Engineer: One phenylalanine stands out at this site, sitting in a loop while the target residues around it belong to helices. The target is a flagellar basal-body/hook protein C-terminal domain-containing protein from Spartinivicinus, possibly just one domain of it.

The target sequence is MQVNSAFGAGLAGIQRGMQGLQASAETIAEANARDSFSMNKITEAIVDLKVNKHTVEASAKVIKAADENMGTLIDTLA

The starting design, an 83-residue minibinder, is DIERIARSRKQLAEQVAKVVNPSSASPILRATKKFLRKLDRVIDKLEKSDLSSESFDDFFEDLADAFEDYVRDFAKVVRAANA

Analyst: That is the target's Phe37. Every structure and binding effect we discuss is inferred by computation, and none is measured. Each variant substitutes binder residues in the baseline, the best design so far, and is compared with it.

Engineer: Binder Phe56, in helix 3, rests against that phenylalanine and target Ile28, Asn32 and Ile42, while Ala13 in helix 1 grazes target Gln15. Is p.Ala13Thr/p.Phe56Leu something I'd regret ordering?

Analyst: Not really; predicted binding is about the same, so the baseline stays. Thr13 still only grazes the target. Leu56 keeps Ile28 and Asn32 but loses Phe37 and Ile42, so the ring's extra reach may be dispensable.

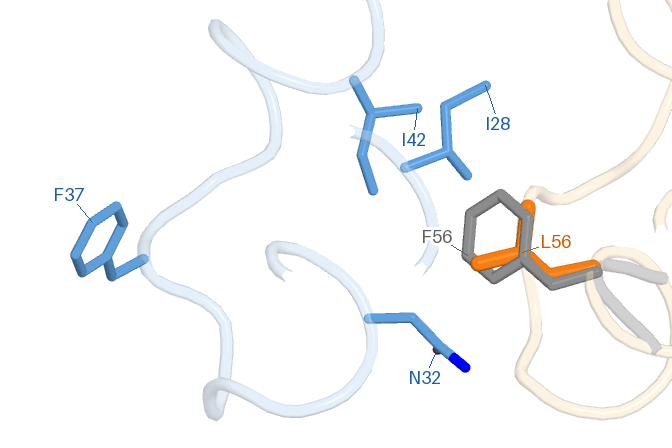
p.Phe56Leu beside target Ile28, Asn32, Phe37 and Ile42, with the old side chain gray, the new one orange and target residues blue. Throughout, dashed lines are the polar contacts of just the one model drawn; the discussion ignores those that don't recur across predictions.

Engineer: Ile2, in the binder's opening loop, touches target Ala25, Glu26 and Ala29, and Ile5 in helix 1 touches Gln22. Predict the consequence of p.Ile2Val/p.Ile5Val for target engagement.

Analyst: Probably no change. Val2 retains only Glu26, and Val5 still reaches Gln22. The two lost methyl groups seem to contribute little.

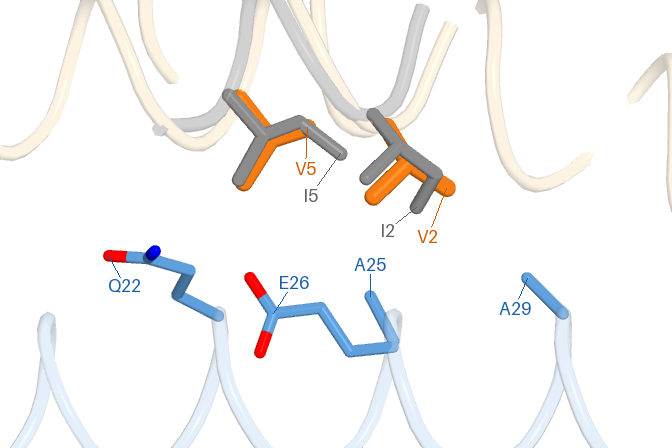
p.Ile2Val/p.Ile5Val with target Gln22, Ala25, Glu26 and Ala29.

Engineer: Val16 in helix 1 meets target Leu11 and Gln15, and Phe74 in helix 3 brushes Leu11. Is binding diminished in p.Val16Tyr/p.Phe74Val?

Analyst: No, it is predicted to hold level. Tyr16 adds target Ile14, while Val74 has no consistent contact. A gain and a loss might cancel, or both might be negligible.

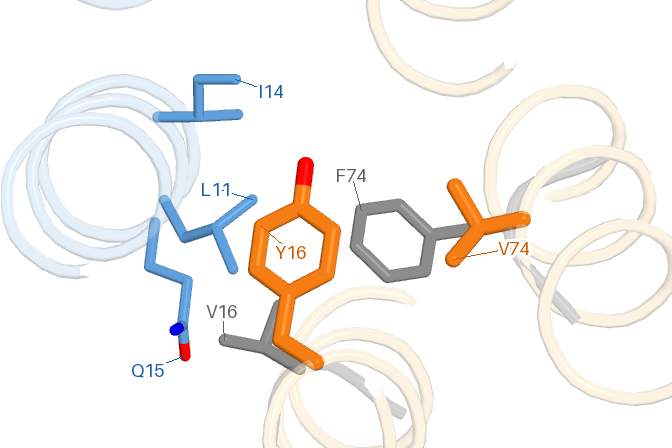
p.Val16Tyr/p.Phe74Val with target Leu11, Ile14 and Gln15.

Engineer: Leu39 in helix 2 lies against target Leu21 and Lys53, and Leu63 in helix 3 hardly reaches target Ala25. Does p.Leu39Met/p.Leu63Phe strengthen the hold?

Analyst: No, predicted binding stays roughly where it was. Met39 gives up Leu21, while Phe63 engages the target's Leu21, Ala25 and Leu49. The ring may simply take over hydrophobic packing that the methionine leaves behind.

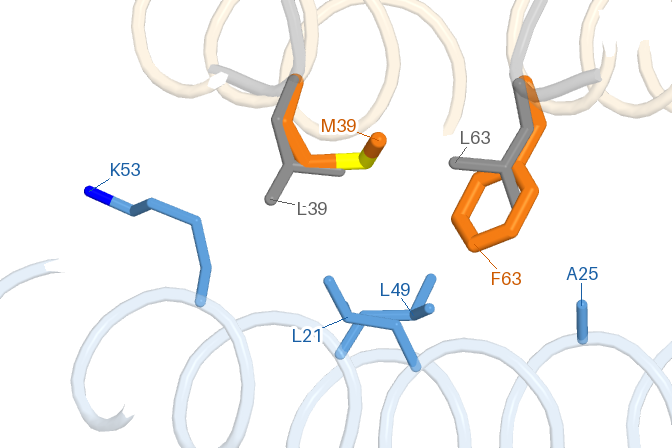
p.Leu39Met/p.Leu63Phe with target Leu21, Ala25, Leu49 and Lys53.

Engineer: I'm planning p.Leu36Glu/p.Leu39Arg. Leu36 touches target Val56 and Glu57, a helical turn from Leu39 on Leu21 and Lys53. What happens to binding?

Analyst: Predicted binding falls sharply, and the binder cannot be placed reliably. In the old pose, both charges would face hydrophobic residues, with glutamate also near Glu57 and arginine near Lys53. Burying charges beside like charges is a plausible cause, though neither substitution is isolated.

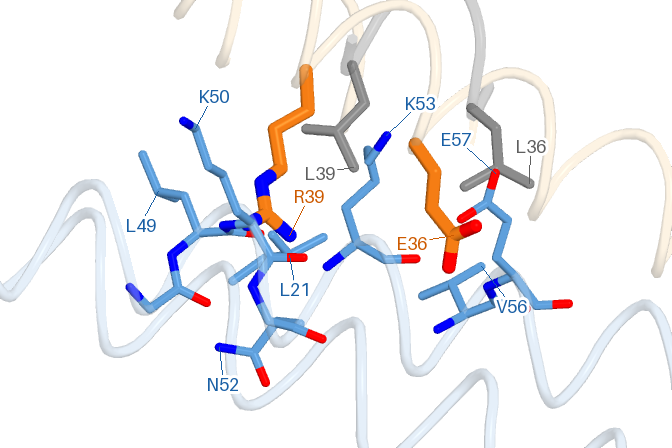
p.Leu36Glu/p.Leu39Arg laid onto the earlier pose, with target residues including Leu21, Lys53, Val56 and Glu57.

Engineer: Thr32 in helix 2 lightly touches target Ile14, Val56 and Ala60. Sort p.Thr32Trp into stronger binder, weaker binder or no change.

Analyst: A much weaker binder, by prediction. Trp32 does press against Ile14, Met18 and Val56, but contact needn't mean fit. The bulky indole may crowd a space where threonine lets the helices sit close.

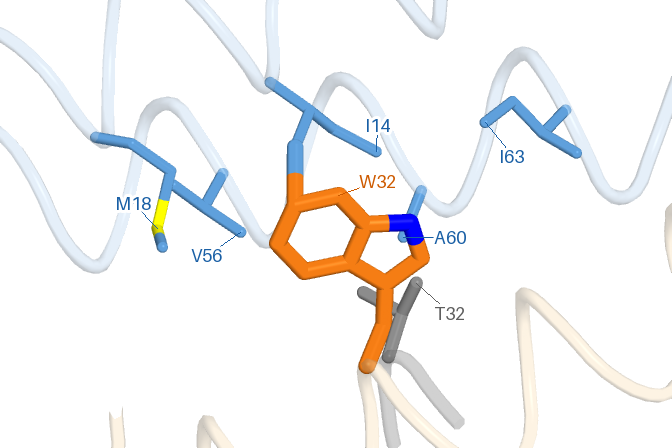
p.Thr32Trp among target Ile14, Met18, Val56, Ala60 and Ile63.

Engineer: Glu47 in helix 2 forms a salt bridge with target Lys50, and Leu39 covers Leu21 and Lys53. Would I regret p.Leu39Ala/p.Glu47Leu?

Analyst: Probably; predicted binding gets worse. Ala39 makes no lasting contact, and Leu47 lies against target Ile46 and Lys50 without the charge pairing. Either the lost packing or the lost salt bridge could be responsible.

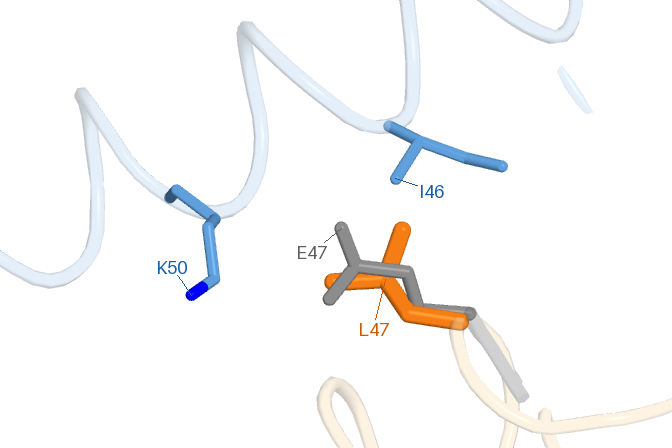
p.Glu47Leu with target Ile46 and Lys50.

Engineer: Leu29 in helix 2 contacts target Ala60, Ile63 and Lys64. With Leu39 still on Leu21 and Lys53, what do you predict for p.Leu29Ile/p.Leu39Trp?

Analyst: Probably no change in engagement. Ile29 lets go of Ala60. Trp39 keeps the leucine's partners and adds Met18, Asn52 and Val56, while binder Ile43 loses Lys53 and Tyr70 loses Ile14. Position 39 seems to have room for bulk, with no evident net benefit.

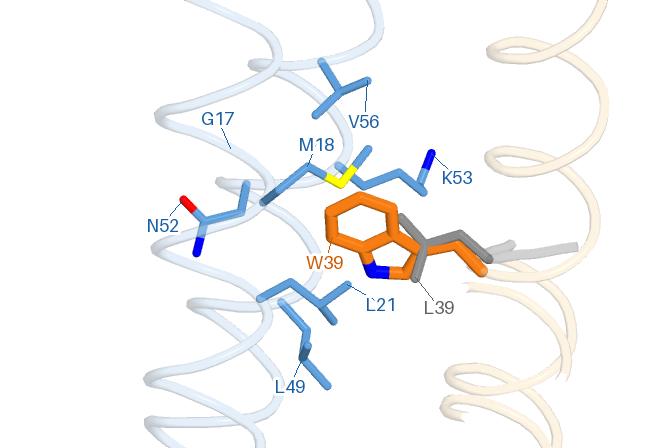
p.Leu39Trp with target residues including Met18, Leu21, Asn52, Lys53 and Val56.

Engineer: Back to Ile2, against target Ala25, Glu26 and Ala29. Is binding diminished in p.Ile2Thr?

Analyst: No; it is predicted to be enhanced, and this becomes the baseline. Thr2 keeps Ala25 and Glu26 and drops Ala29. A small polar side chain may suit this chain end beside a glutamate, but no new hydrogen bond appears to explain the gain.

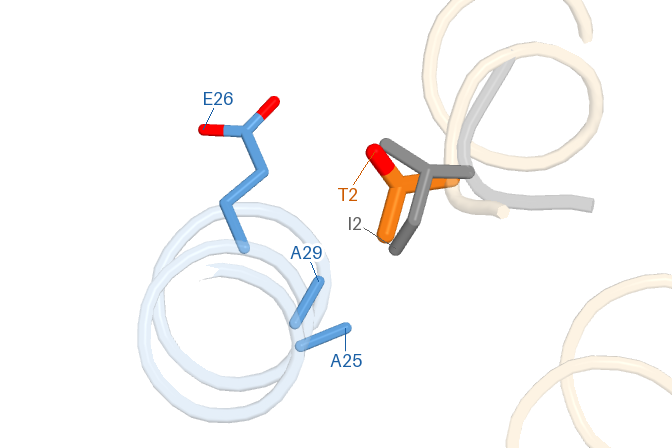
p.Ile2Thr with target Ala25, Glu26 and Ala29.

Engineer: Pro22 in helix 2 touches target Asn4, Phe7 and Met70, and Phe67 in helix 3 touches Met18 and Leu21. Does p.Pro22Tyr/p.Phe67Tyr tighten the grip?

Analyst: No, the prediction hardly moves. Tyr22 retains only Phe7. Tyr67 keeps its packing and adds hydrogen bonding to the target backbone at Met18 and Gln22. Binder Val19 and Ala25 lose Phe7, however, which may offset any gain.

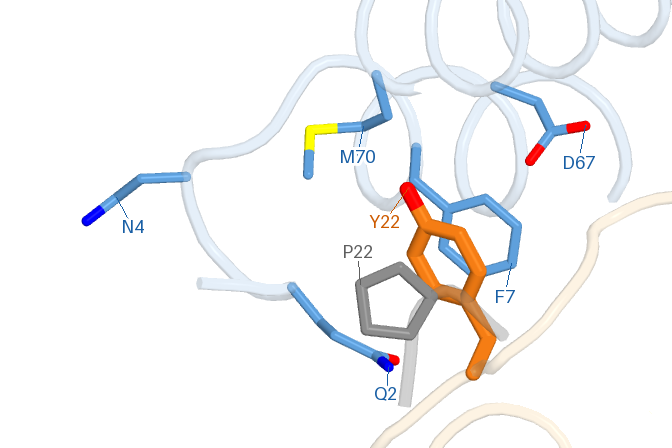
p.Pro22Tyr with target residues including Asn4, Phe7 and Met70.

Engineer: Suppose I introduce p.Leu29Val/p.Phe67Met, replacing the leucine on target Ala60, Ile63 and Lys64 and the ring on Met18 and Leu21. What happens?

Analyst: Predicted binding increases, and both substitutions join Thr2 in the baseline. Val29 keeps Ile63 and Lys64, Met67 keeps Met18, and binder Thr32 now settles against Ala60. Slimmer hydrophobic side chains may let the helices nestle closer, but the credit belongs to the pair.

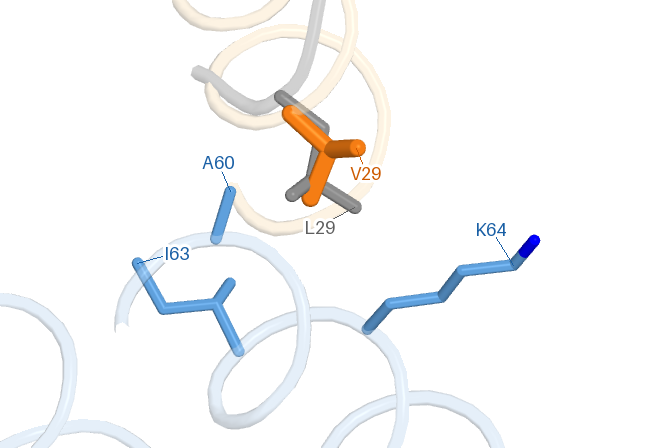
p.Leu29Val with target Ala60, Ile63 and Lys64.

Engineer: In this baseline Pro22 rests on target Phe7. Which bin for p.Pro22Met: stronger, weaker or unchanged?

Analyst: Unchanged, as modelled. Met22 only skims Phe7, while binder Ala25 gains a backbone hydrogen bond to target Asp67. With tyrosine also tolerated in its pair, proline seems replaceable here.

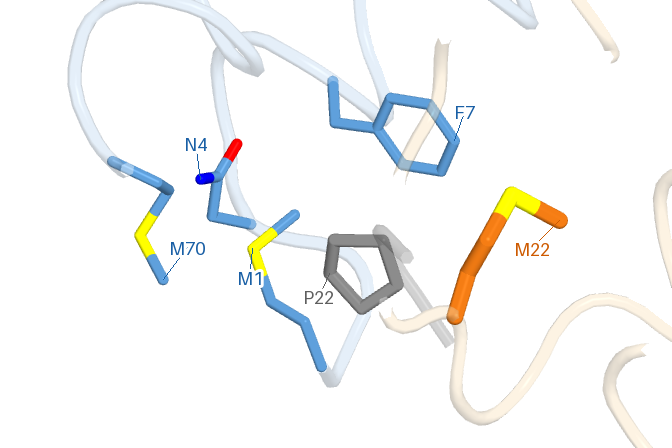
p.Pro22Met with target Met1, Asn4, Phe7 and Met70.

Engineer: Val16 touches target Leu11 and Gln15, and Phe59 in helix 3 covers the target's Ala25, Ile28 and Leu49. Is p.Val16Ser/p.Phe59Val an order I'd regret?

Analyst: Very likely; predicted binding gets far worse. Ser16 hydrogen-bonds to Gln15 but abandons Leu11, and Val59 has no stable contact. Two hydrophobic patches lose cover at once, which one hydrogen bond presumably cannot repay. How the damage divides is unknown.

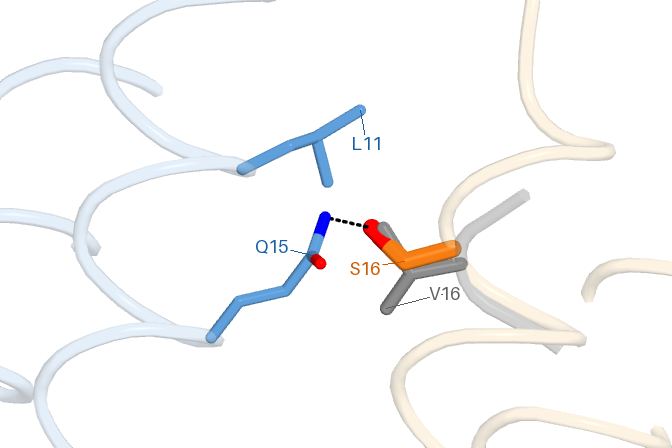
p.Val16Ser with target Leu11 and Gln15.

Engineer: Thr2 meets target Ala25 and Glu26, and Leu51, in the loop after helix 2, meets target Met39. Predict the effect of p.Thr2Val/p.Leu51Gly.

Analyst: Probably weaker engagement. Val2 only grazes its neighbours, Gly51 leaves Met39, and binder Ser53 loses its hydrogen bond to target Asn32. Valine earlier looked no better than isoleucine, so this may undo threonine's advantage. Glycine could also loosen the loop.

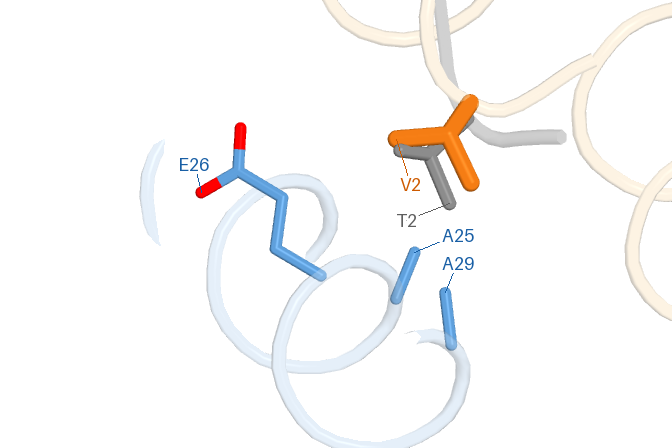
p.Thr2Val with target Ala25, Glu26 and Ala29.

Engineer: Asp40 in helix 2 makes a salt bridge with target Lys53. Is binding diminished in p.Asp40Lys?

Analyst: Yes, greatly diminished in the prediction, and the binder adopts a different pose, with Lys40 just brushing target Gln22 and Glu26. Turning attraction to Lys53 into repulsion likely destabilizes the original arrangement.

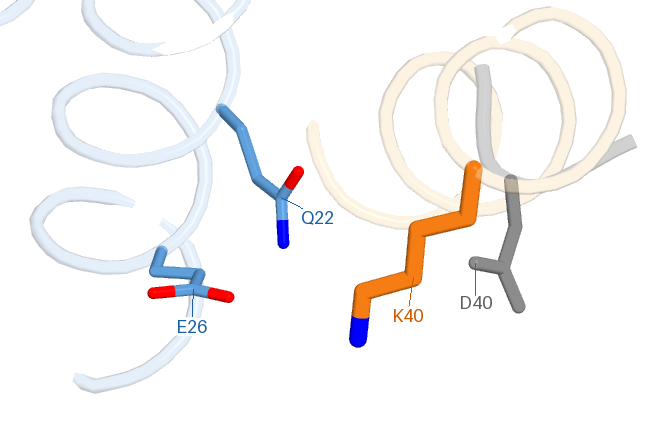
p.Asp40Lys near target Gln22 and Glu26, with the old binder laid onto the new pose.

Engineer: Arg9 in helix 1 lies along target Met18 and Gln19 and hydrogen-bonds to Gln22, while Leu51 touches Met39. Does p.Arg9Thr/p.Leu51Tyr strengthen the hold?

Analyst: No, predicted binding gets weaker. Thr9 keeps arginine's partners, and Tyr51 adds target Ile46. But binder Thr2 loses Ala25 and Glu26, and Val16 loses Gln15, so the helix 1 side may be seated less well.

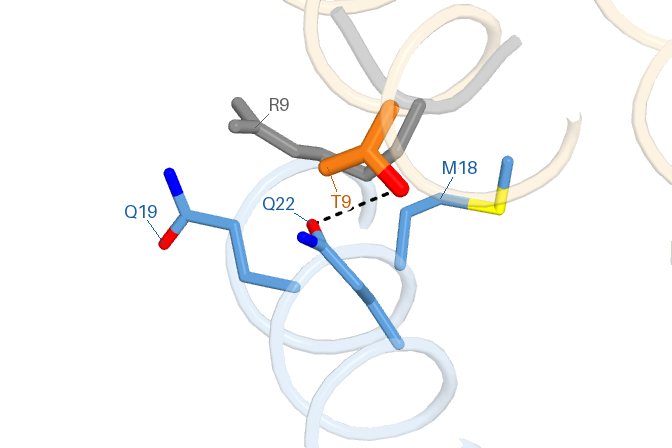
p.Arg9Thr with target Met18, Gln19 and Gln22.

Engineer: I'm considering p.Ser26Val in helix 2, where the serine scarcely reaches target Asp67. What happens to binding?

Analyst: It is expected to stay put. Val26 is equally remote from Asp67, and binder Ile28 loses Phe7 at no apparent cost. Position 26 is probably too peripheral for this swap to matter.

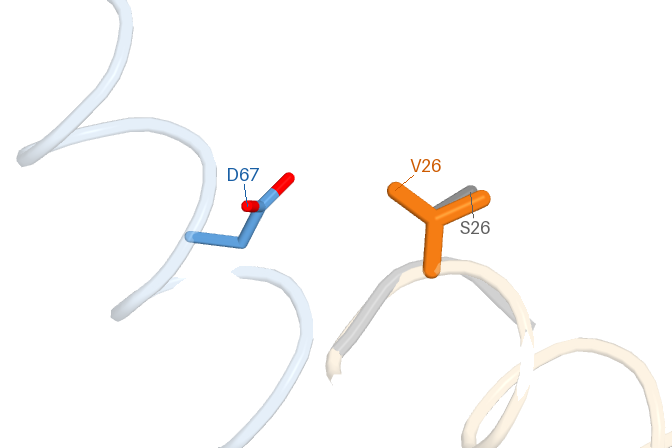
p.Ser26Val near target Asp67.

Engineer: Ala13 now has a backbone hydrogen bond with target Gln15. Sort p.Ala13Asp into stronger, weaker or no change.

Analyst: No predicted change. Asp13 also hydrogen-bonds to Gln15. Water probably competes for such polar partners, leaving little to gain.

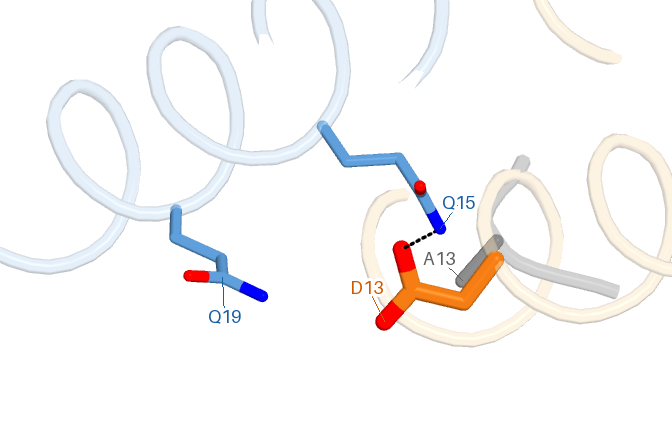
p.Ala13Asp with target Gln15 and Gln19.

Engineer: With Ala13 bonded to target Gln15 and Leu51 on Met39, would I regret p.Ala13Asp/p.Leu51Tyr?

Analyst: Not really; predicted binding is about level. Asp13 bonds to Gln15, and Tyr51 touches Met39 and Ile46. Since Asp13 alone looked neutral, Tyr51 probably is too, which points to p.Arg9Thr as the likelier liability in the earlier pairing.

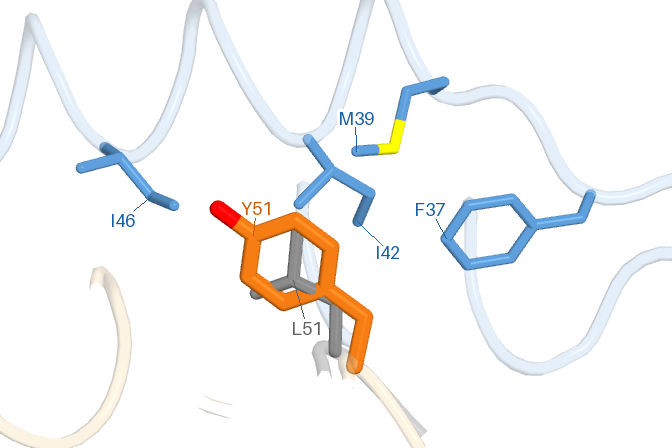
p.Leu51Tyr with target Phe37, Met39, Ile42 and Ile46.

Engineer: Which design comes out best overall?

Analyst: The one carrying p.Ile2Thr/p.Leu29Val/p.Phe67Met. It is predicted to bind far better than the start, with a confidently modelled interface.

Its sequence is DTERIARSRKQLAEQVAKVVNPSSASPIVRATKKFLRKLDRVIDKLEKSDLSSESFDDFFEDLADAMEDYVRDFAKVVRAANA

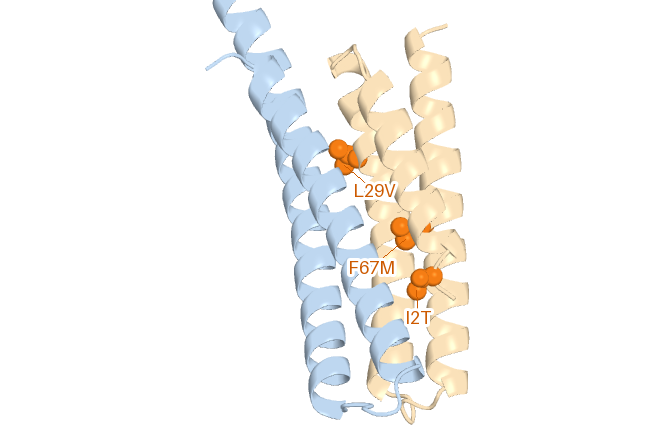
The final complex, with the target pale blue, the binder pale orange and side chains that differ from the start as orange spheres.

Engineer: So what does this target want from a binder?

Analyst: The predictions favor a long hydrophobic face with matched charges alongside. Binder Leu36 and Leu39 cover target Val56 and Leu21, Phe59 covers Ala25, Ile28 and Leu49, and Val16 covers Leu11. The evidence for these comes from paired substitutions, and larger hydrophobic residues seem tolerated at 16 and 39. Position 40 should be acidic, facing target Lys53, and it looks prudent to keep Glu47 opposite Lys50 and Arg9 beside Gln22.

They also favor modest size in places: polar threonine at binder position 2, a small residue at 32, and valine at 29 together with methionine at 67. Positions 13, 22 and 26 look permissive. Avoid a positive charge at 40, charging 36 and 39 together, tryptophan at 32, and shrinking 16 and 59 together. Extra contacts alone are a poor guide, since the predicted gains came with smaller side chains that touch fewer target residues.